# Swaps at the interface of a minibinder and a UPF0301 protein

The target was UPF0301 protein YM304_20770 from Ilumatobacteraceae, or possibly one domain of it: MFGTSVQTKGRLLVATPPLEDPHFDRTVVYVLEHHEDGAIGVVLNRPTIESLDEPLDRWIDLQSVPSSVFGGGPVETTALIALATTKEPLSDDHEHLSPISGEIVSADLSADPAIVAASVDAVRIFRGYAGWGAGQLDGEIAAGAWLVLDAEAGDVFSDDPEDLWHAVLRRQPGRLSWLALAPDDLSLN

The starting design was a 66-residue minibinder: MLRWLVLVRSKEGEGLLLDGDELALLKRGGPEMTPEEEREFIDELVRKRRRATAEILREERRGKRR

Predicted complex (target, then binder):
């Protein structure tokens, strides 16, 4: 019948201790797509010091605080991806916004930001993204490397990315919230 | 050079990250591509965009060694 993957599109992957990969330690990833051929996502809690330059300088004021470019992951680090949250559910035929999940959309950075601004409440821009090959994310979840948790729009556009990992875990019921109490560097125990 | 990608949904429902040229081609593709050509184009996009992060990091380490 199947070994069907856990559906993660539009949800969070929350890195668990003792994940040892420094690229993903204590990360929160928003999953853009998870299909049999692989998955793609963006890391939500790695702001950078990078600001937007021409031709994207007109997008600066639409960005949610902190209004820097975020590191989305190591795949295609010469490319930017914009996510936004909409004021109203989108129709399928919006010229510059593409639905991902709920009110969260992909925004086309080639658009005039003034036109997009009428439709969105928040924008965050990521450099690069995280990728997984076929079956890879499913295997990592099964091995306990990631918790799959429901996303809130406030997670994607968090104004406190340094606390995001703890905040997501803290709001979980039961024993999951206890992970938020773990020391920041368990290797020093 | 700065590039940007947008996530769009294929007719089969799969999310695809496309740059501007890829998006333009996909929107116009039916008259200019056979069904086989379109499938190959989508398969190549998937391979390009769903590279394993661990594989990229391994390649970077090899680049530091001769």
């Amino acid at each position: 019948m199947f070994g069907t993957s856990v559906q993660t599109k539009g949800r969070l992957l929350v890195a668990t201790p003792p994940l040892e990969d420094p690229h993903f330690d204590r990360t929160v990833v928003y999953v853009l797509e998870h299909h049999e051929d692989g998955a793609i996502g963006v890391v939500l809690n790695r702001p950078t010091i990078e600001s937007l330059d021409e031709p994207l300088d007109r997008w600066i004021d639409l960005q949610s605080v902190p209004s820097s470019v975020f590191g989305g992951g190591p795949v295609e680090t010469t490319a930017l991806i914009a996510l936004a949250t909409t004021k109203e559910p989108l129709s399928d035929d919006h010229e510059h916004l593409s639905p991902i999940s709920g009110e969260i959309v992909s925004a086309d950075l080639s658009a005039d930001p003034a036109i997009v601004a009428a439709s969105v409440d928040a924008v965050r821009i990521f450099r690069g993204y995280a990728g997984w090959g076929a079956g890879q994310l499913d295997g990592e979840i099964a091995a306990g490397a990631w918790l799959v948790l429901d996303a809130e729009a406030g997670d994607v556009f968090s104004d406190d990315p340094e606390d995001l990992w703890h905040a997501v875990l803290r709001r979980q019921p039961g024993r999951l919230s206890w992970l938020a109490l773990a020391p920041d560097d368990l290797s020093l125990n | 050079m700065l590039r940007w990608l947008v996530l769009v949904r294929s007719k089969e429902g799969e999310g695809l990250l496309l740059d501007g040229d890829e998006l333009a081609l996909l929107k116009r593709g039916g008259p200019e591509m056979t069904p086989e050509e379109e499938r190959e184009f989508i398969d190549e996009l998937v391979r390009k965009r769903r590279r394993a992060t661990a594989e990229i990091l391994r390649e970077e380490r090899r680049g530091k060694r001769r």

The binder's first strand formed backbone hydrogen bonds with target Thr78, Leu80, Ser98 and Ser106. Its second strand lay against target Glu33, His35 and Ile40, and its second helix ran past target Asp37 and Glu76. All structures and effects on binding described here came from computational prediction, not from laboratory measurement. Each mutant was compared with its parent, the best design up to that point.

## The second strand and the neighbouring helix

Together, glycine 15 to serine and arginine 50 to glutamate made predicted binding weaker. In the parent, the backbone of binder Gly15 bonded to target Glu33, and binder Arg50 rested on target Gly38. The mutant could not be placed reliably. Losing a positive charge near target Asp37 may have hurt, although the swaps were not separated.

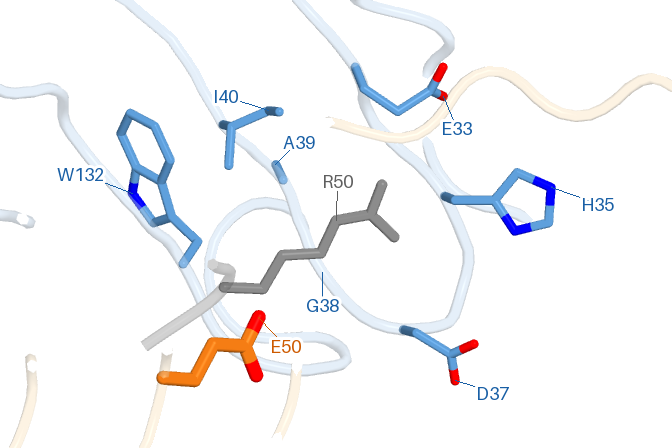
Arginine 50 to glutamate on the parent's pose near target Asp37 and Gly38, with the old side chain gray, the new one orange and target residues blue. Throughout, dashed lines are the polar contacts of just the one model drawn; the description keeps to bonds found in a majority of the models.

The combination of leucine 7 to alanine, glutamate 14 to aspartate and arginine 49 to asparagine was predicted to be highly detrimental to binding. Binder Leu7 had touched target Ile100, binder Glu14 had met target Glu33 and His35, and binder Arg49 had formed a salt bridge with target Glu76. The new arrangement was uncertain, but shorter side chains might not have reached these partners.

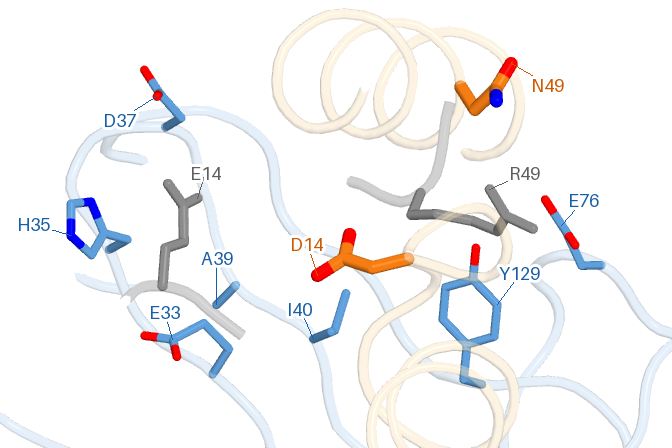
Arginine 49 to asparagine and glutamate 14 to aspartate, overlaid on the parent's pose, with target Glu33, His35 and Glu76.

Given valine 6 to isoleucine, arginine 49 to tyrosine and arginine 50 to asparagine, the mutant was expected to fall far short of the parent in binding. Binder Val6 had leaned on target Asp108, while the arginines faced target Glu76, Tyr129 and Gly38. No dependable complex emerged, possibly because the helix lost positive charge beside an acidic surface.

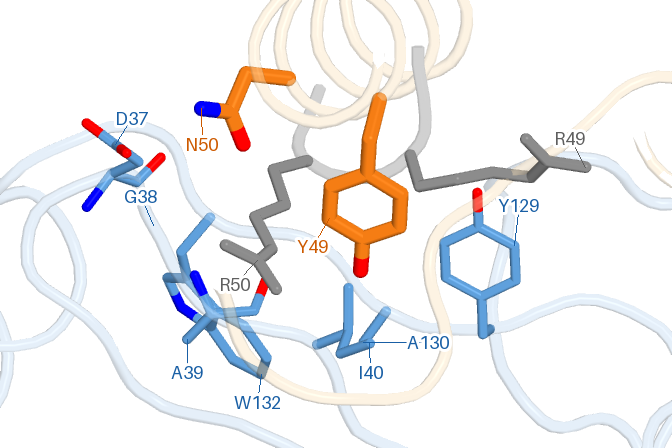
Arginine 49 to tyrosine and arginine 50 to asparagine on the parent's pose, with target Asp37, Gly38 and Tyr129.

For the mutant carrying leucine 7 to glutamine, leucine 23 to phenylalanine and arginine 49 to threonine, computed binding was much weaker than the parent's. Its contacts were unresolved. Binder Leu23 had made no lasting contact, so suspicion fell on the polar glutamine beside target Ile100 and the loss of a charged partner for target Glu76.

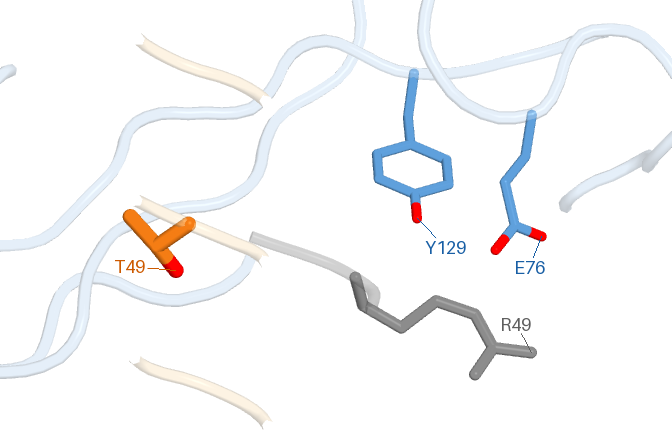
Arginine 49 to threonine on the parent's pose, beside target Glu76 and Tyr129.

Swapping glycine 15 to serine and leucine 16 to tyrosine boosted predicted affinity, and this mutant became the parent. Binder Ser15 kept the backbone bond to target Glu33 and added side-chain hydrogen bonds to target Lys9 and Glu33, which glycine cannot make. Binder Tyr16 grazed target His35, where leucine had made no steady contact. Elsewhere, binder Arg9 lost its salt bridge to target Glu33, and binder Arg49 left target Tyr129.

The serine hydroxyl offered the likeliest explanation, though it was not tested alone. Its presence here also pointed to glutamate 50 as the liability in the first mutant.

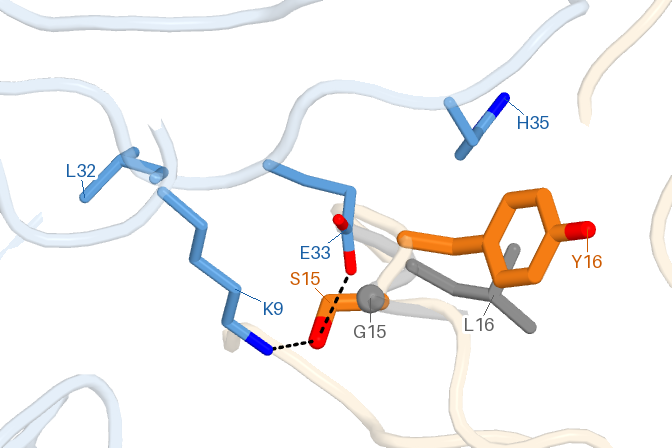
Glycine 15 to serine and leucine 16 to tyrosine, with target Lys9, Glu33 and His35.

## The helix tip and the two strands

Glutamate 60 to tryptophan alone made modelled binding far weaker. Binder Glu60 had merely brushed target His23, and the mutant had no trustworthy placement. So slight a contact did not explain so large a loss.

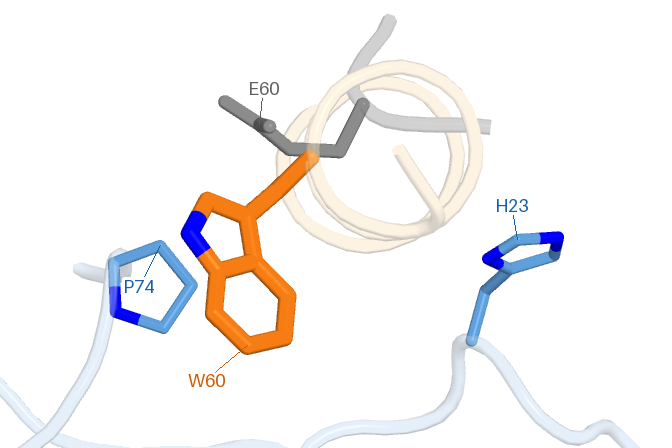
Glutamate 60 to tryptophan, near target His23 and Pro74.

Applied to the same parent, leucine 7 to glutamine with arginine 49 to glutamate was predicted to harm binding severely. Binder Leu7 had nestled against target Leu32 and Ile100, and binder Arg49 had paired with target Glu76. The new contacts were uncertain, but an amide among hydrophobic residues and a carboxylate facing another carboxylate were both plausible costs.

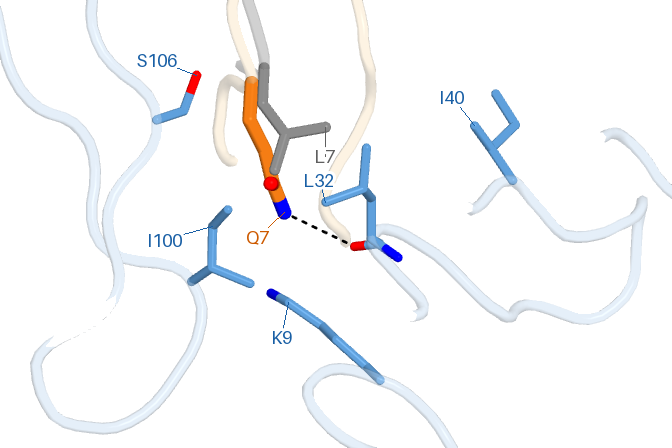
Leucine 7 to glutamine, with target Leu32, Ile100 and Ser106.

With glycine 13 to glutamine, glutamate 14 to asparagine and lysine 64 to arginine, the mutant was expected to bind far less well than the parent. Binder Gly13 had skimmed target Lys9 and Glu33, binder Glu14 had rested on target His35, and binder Lys64 had lacked a steady partner. No reliable pose was found, and these modest contacts left the loss unexplained.

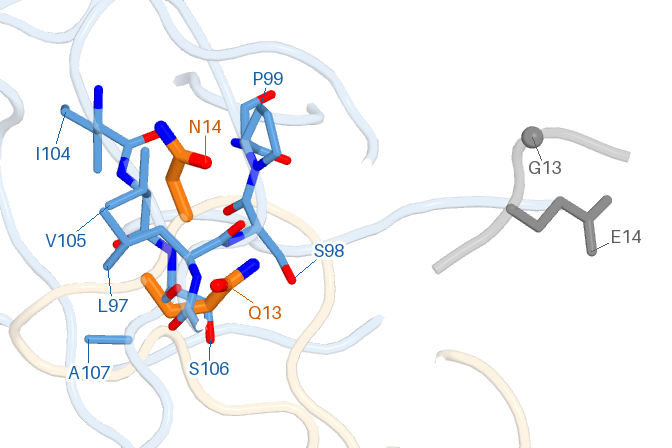
Glutamate 14 to asparagine and glycine 13 to glutamine on the parent's pose, with target Ser98, Pro99, Ile100 and Ser106.

For leucine 5 to phenylalanine with leucine 7 to phenylalanine, predicted binding was far below the parent's. Binder Leu5 had fitted against target Ala79, Ile81 and Tyr129, and binder Leu7 against target Leu32 and Ile100. The mutant found no convincing fit despite remaining hydrophobic, which suggested that at least one site could not accommodate a rigid ring.

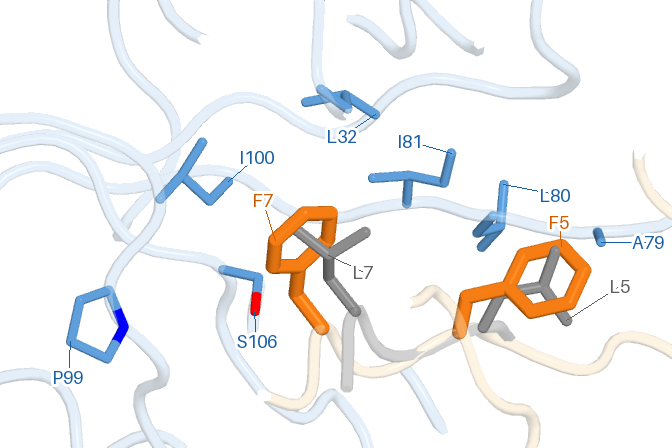
Leucines 5 and 7 to phenylalanine, with target Leu32, Ala79, Ile81 and Ile100.

Swapping arginine 3 to asparagine, leucine 5 to isoleucine and serine 15 to proline badly compromised predicted affinity and left the pose undetermined. Binder Arg3 had formed a salt bridge with target Glu76, and both it and binder Leu5 had bonded to the backbone of target Leu80. Asparagine removed the charge, and isoleucine moved a branch toward the backbone. Proline, lacking both a hydroxyl and a backbone NH, probably disrupted the bonds to target Lys9 and Glu33.

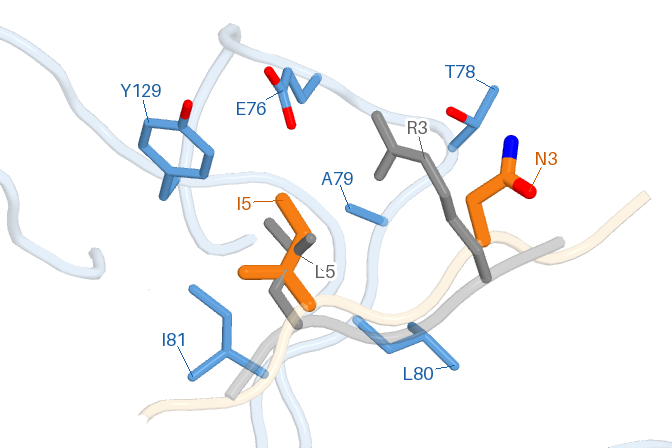
Leucine 5 to isoleucine and arginine 3 to asparagine, with target Glu76, Ala79, Leu80 and Ile81.

Arginine 9 to glycine, leucine 17 to valine and arginine 49 to alanine together made computed binding much weaker. The arginines had formed salt bridges with target Asp92 and Glu76, respectively, and binder Leu17 had sat among target Ile40, Ile81 and Tyr129. All three swaps shortened side chains and presumably sacrificed contact, although the resulting complex was too uncertain to inspect.

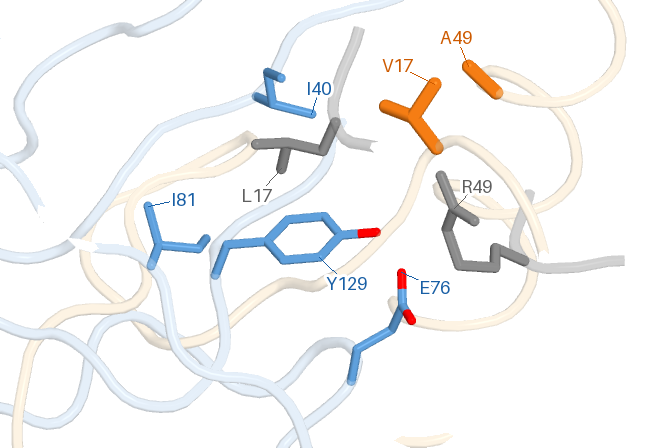
Leucine 17 to valine and arginine 49 to alanine on the parent's pose, with target Ile40, Glu76, Ile81 and Tyr129.

Applied alone, arginine 9 to tyrosine was predicted to benefit binding, and it was carried forward. In place of the salt bridge to target Asp92, binder Tyr9 lay against target Lys9 and Pro99, hydrogen bonding to the lysine and to the proline's backbone. A ring tipped with a hydroxyl apparently suited this partly polar surface. Nearby, binder Ser15 exchanged its bond to target Lys9 for one to the backbone of target Leu32, which binder Leu17 now also touched.

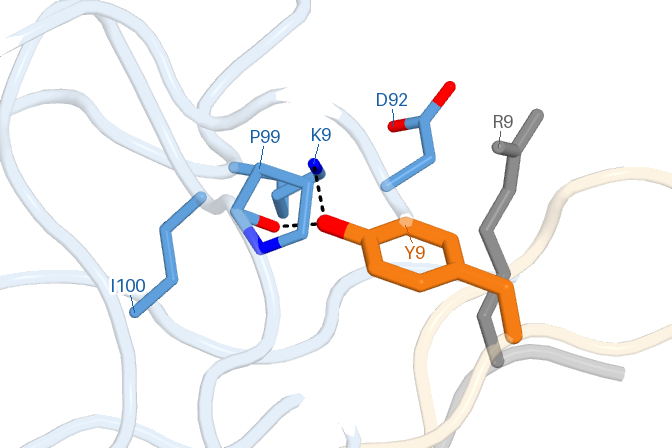
Arginine 9 to tyrosine, with target Lys9, Asp92 and Pro99.

## The helix face and the hydrophobic patches

Given leucine 17 to arginine, aspartate 43 to proline and threonine 53 to isoleucine, the mutant was expected to trail the new parent in binding by a wide margin. Binder Leu17 had contacted target Leu32 and Ile40, binder Asp43 had lain near target Asp37, and binder Thr53 had touched target Phe24 and Pro74 while bonding to target Gly131. Without a credible pose, a buried charge, a proline-distorted helix and extra bulk at position 53 all remained possible causes.

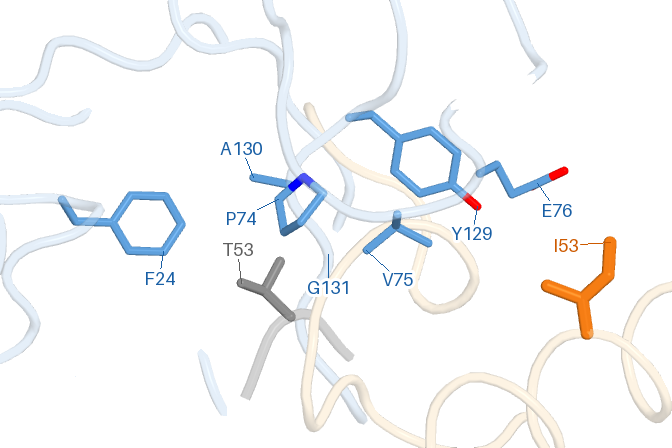
Threonine 53 to isoleucine on the parent's pose, with target Phe24, Pro74 and Gly131.

For the mutant combining tryptophan 4 to phenylalanine, aspartate 43 to lysine and isoleucine 56 to glutamate, predicted binding was stronger than the parent's, and all three swaps were kept. Binder Phe4 retained tryptophan's contacts with target Pro55, Leu56, Leu109 and Ser110 and also reached target Leu80. Binder Lys43 replaced a like-charge encounter with target Asp37 with a salt bridge. Binder Glu56 only grazed target Thr78, whereas isoleucine had rested on target Pro74 and Val75.

The binder also shifted: its Arg3 lost the salt bridge to target Glu76, and its Leu5 drew away from target Ile81 and Tyr129. The charge reversal at position 43 was an attractive explanation for the gain, but no single swap could be credited.

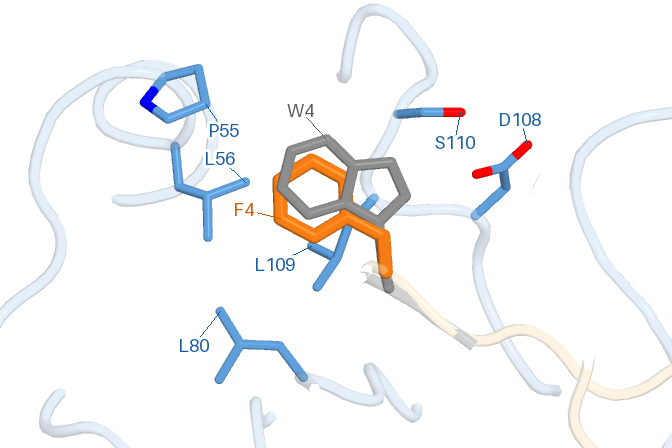
Tryptophan 4 to phenylalanine, with target Pro55, Leu56, Leu80 and Leu109.

The leucine 17 to methionine swap sharply reduced predicted affinity. In the parent, binder Leu17 was surrounded by target Leu32, Ile40, Ile81 and Tyr129, whereas the mutant had no well-defined position. Because methionine is also hydrophobic and similar in size, the site seemed to depend on leucine's branched shape.

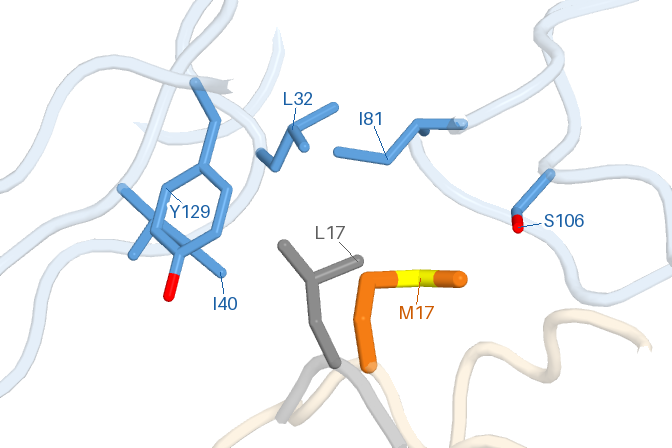
Leucine 17 to methionine on the parent's pose, with target Leu32, Ile40, Ile81 and Tyr129.

Arginine 3 to tryptophan, glutamate 14 to asparagine and threonine 53 to arginine made modelled binding far weaker. Binder Arg3 had paired with the backbone of target Thr78 and Leu80, while binder Glu14 and Thr53 had touched target His35 and Glu76, respectively. Bulkier residues at positions 3 and 53 may have crowded the interface, but the new contacts could not be established.

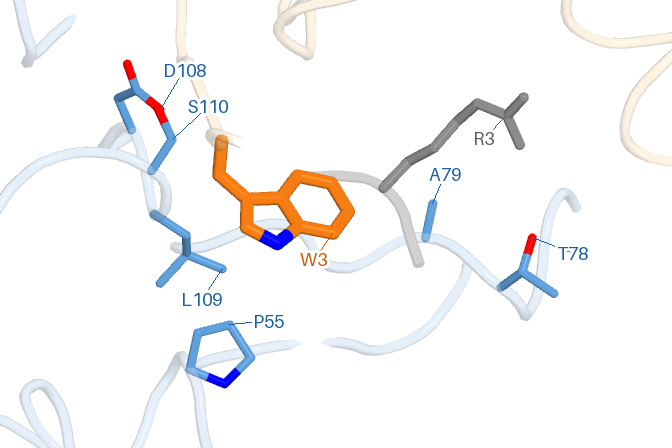
Arginine 3 to tryptophan on the parent's pose, with target Thr78, Ala79 and Asp108.

## The interface as a whole

The best design carried Phe4, Tyr9, Ser15, Tyr16, Lys43 and Glu56. Its interface was confidently modelled, and its predicted binding far exceeded that of the starting design.

Its sequence was: MLRFLVLVYSKEGESYLLDGDELALLKRGGPEMTPEEEREFIKELVRKRRRATAEELREERRGKRR

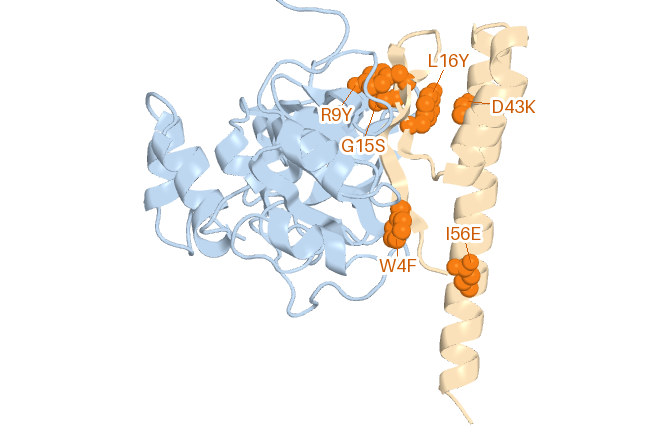
The whole complex, with the target pale blue, the binder pale orange and side chains differing from the start as orange spheres.

The predictions favored a first strand whose backbone bonded to the target through binder positions 3, 5 and 7. Around it they favored closely fitted hydrophobic side chains: an aromatic at 4 beside target Pro55 and Leu109, leucines at 5 and 7, and, most clearly, leucine at 17 against target Leu32, Ile40, Ile81 and Tyr129. Near target Lys9, Glu33 and Pro99, they preferred the hydroxyl-bearing binder residues Tyr9 and Ser15. Along the helix they favored positive charge, with binder Lys43 facing target Asp37 and binder Arg49 and Arg50 facing target Glu76.

Single swaps argued against methionine at binder position 17 and tryptophan at 60. On the less direct evidence of combined swaps, the predictions also disfavored replacing Arg49 or Arg50, departing from leucine at 5 or 7, enlarging Thr53, and putting proline into the binder's contacting strand or helix.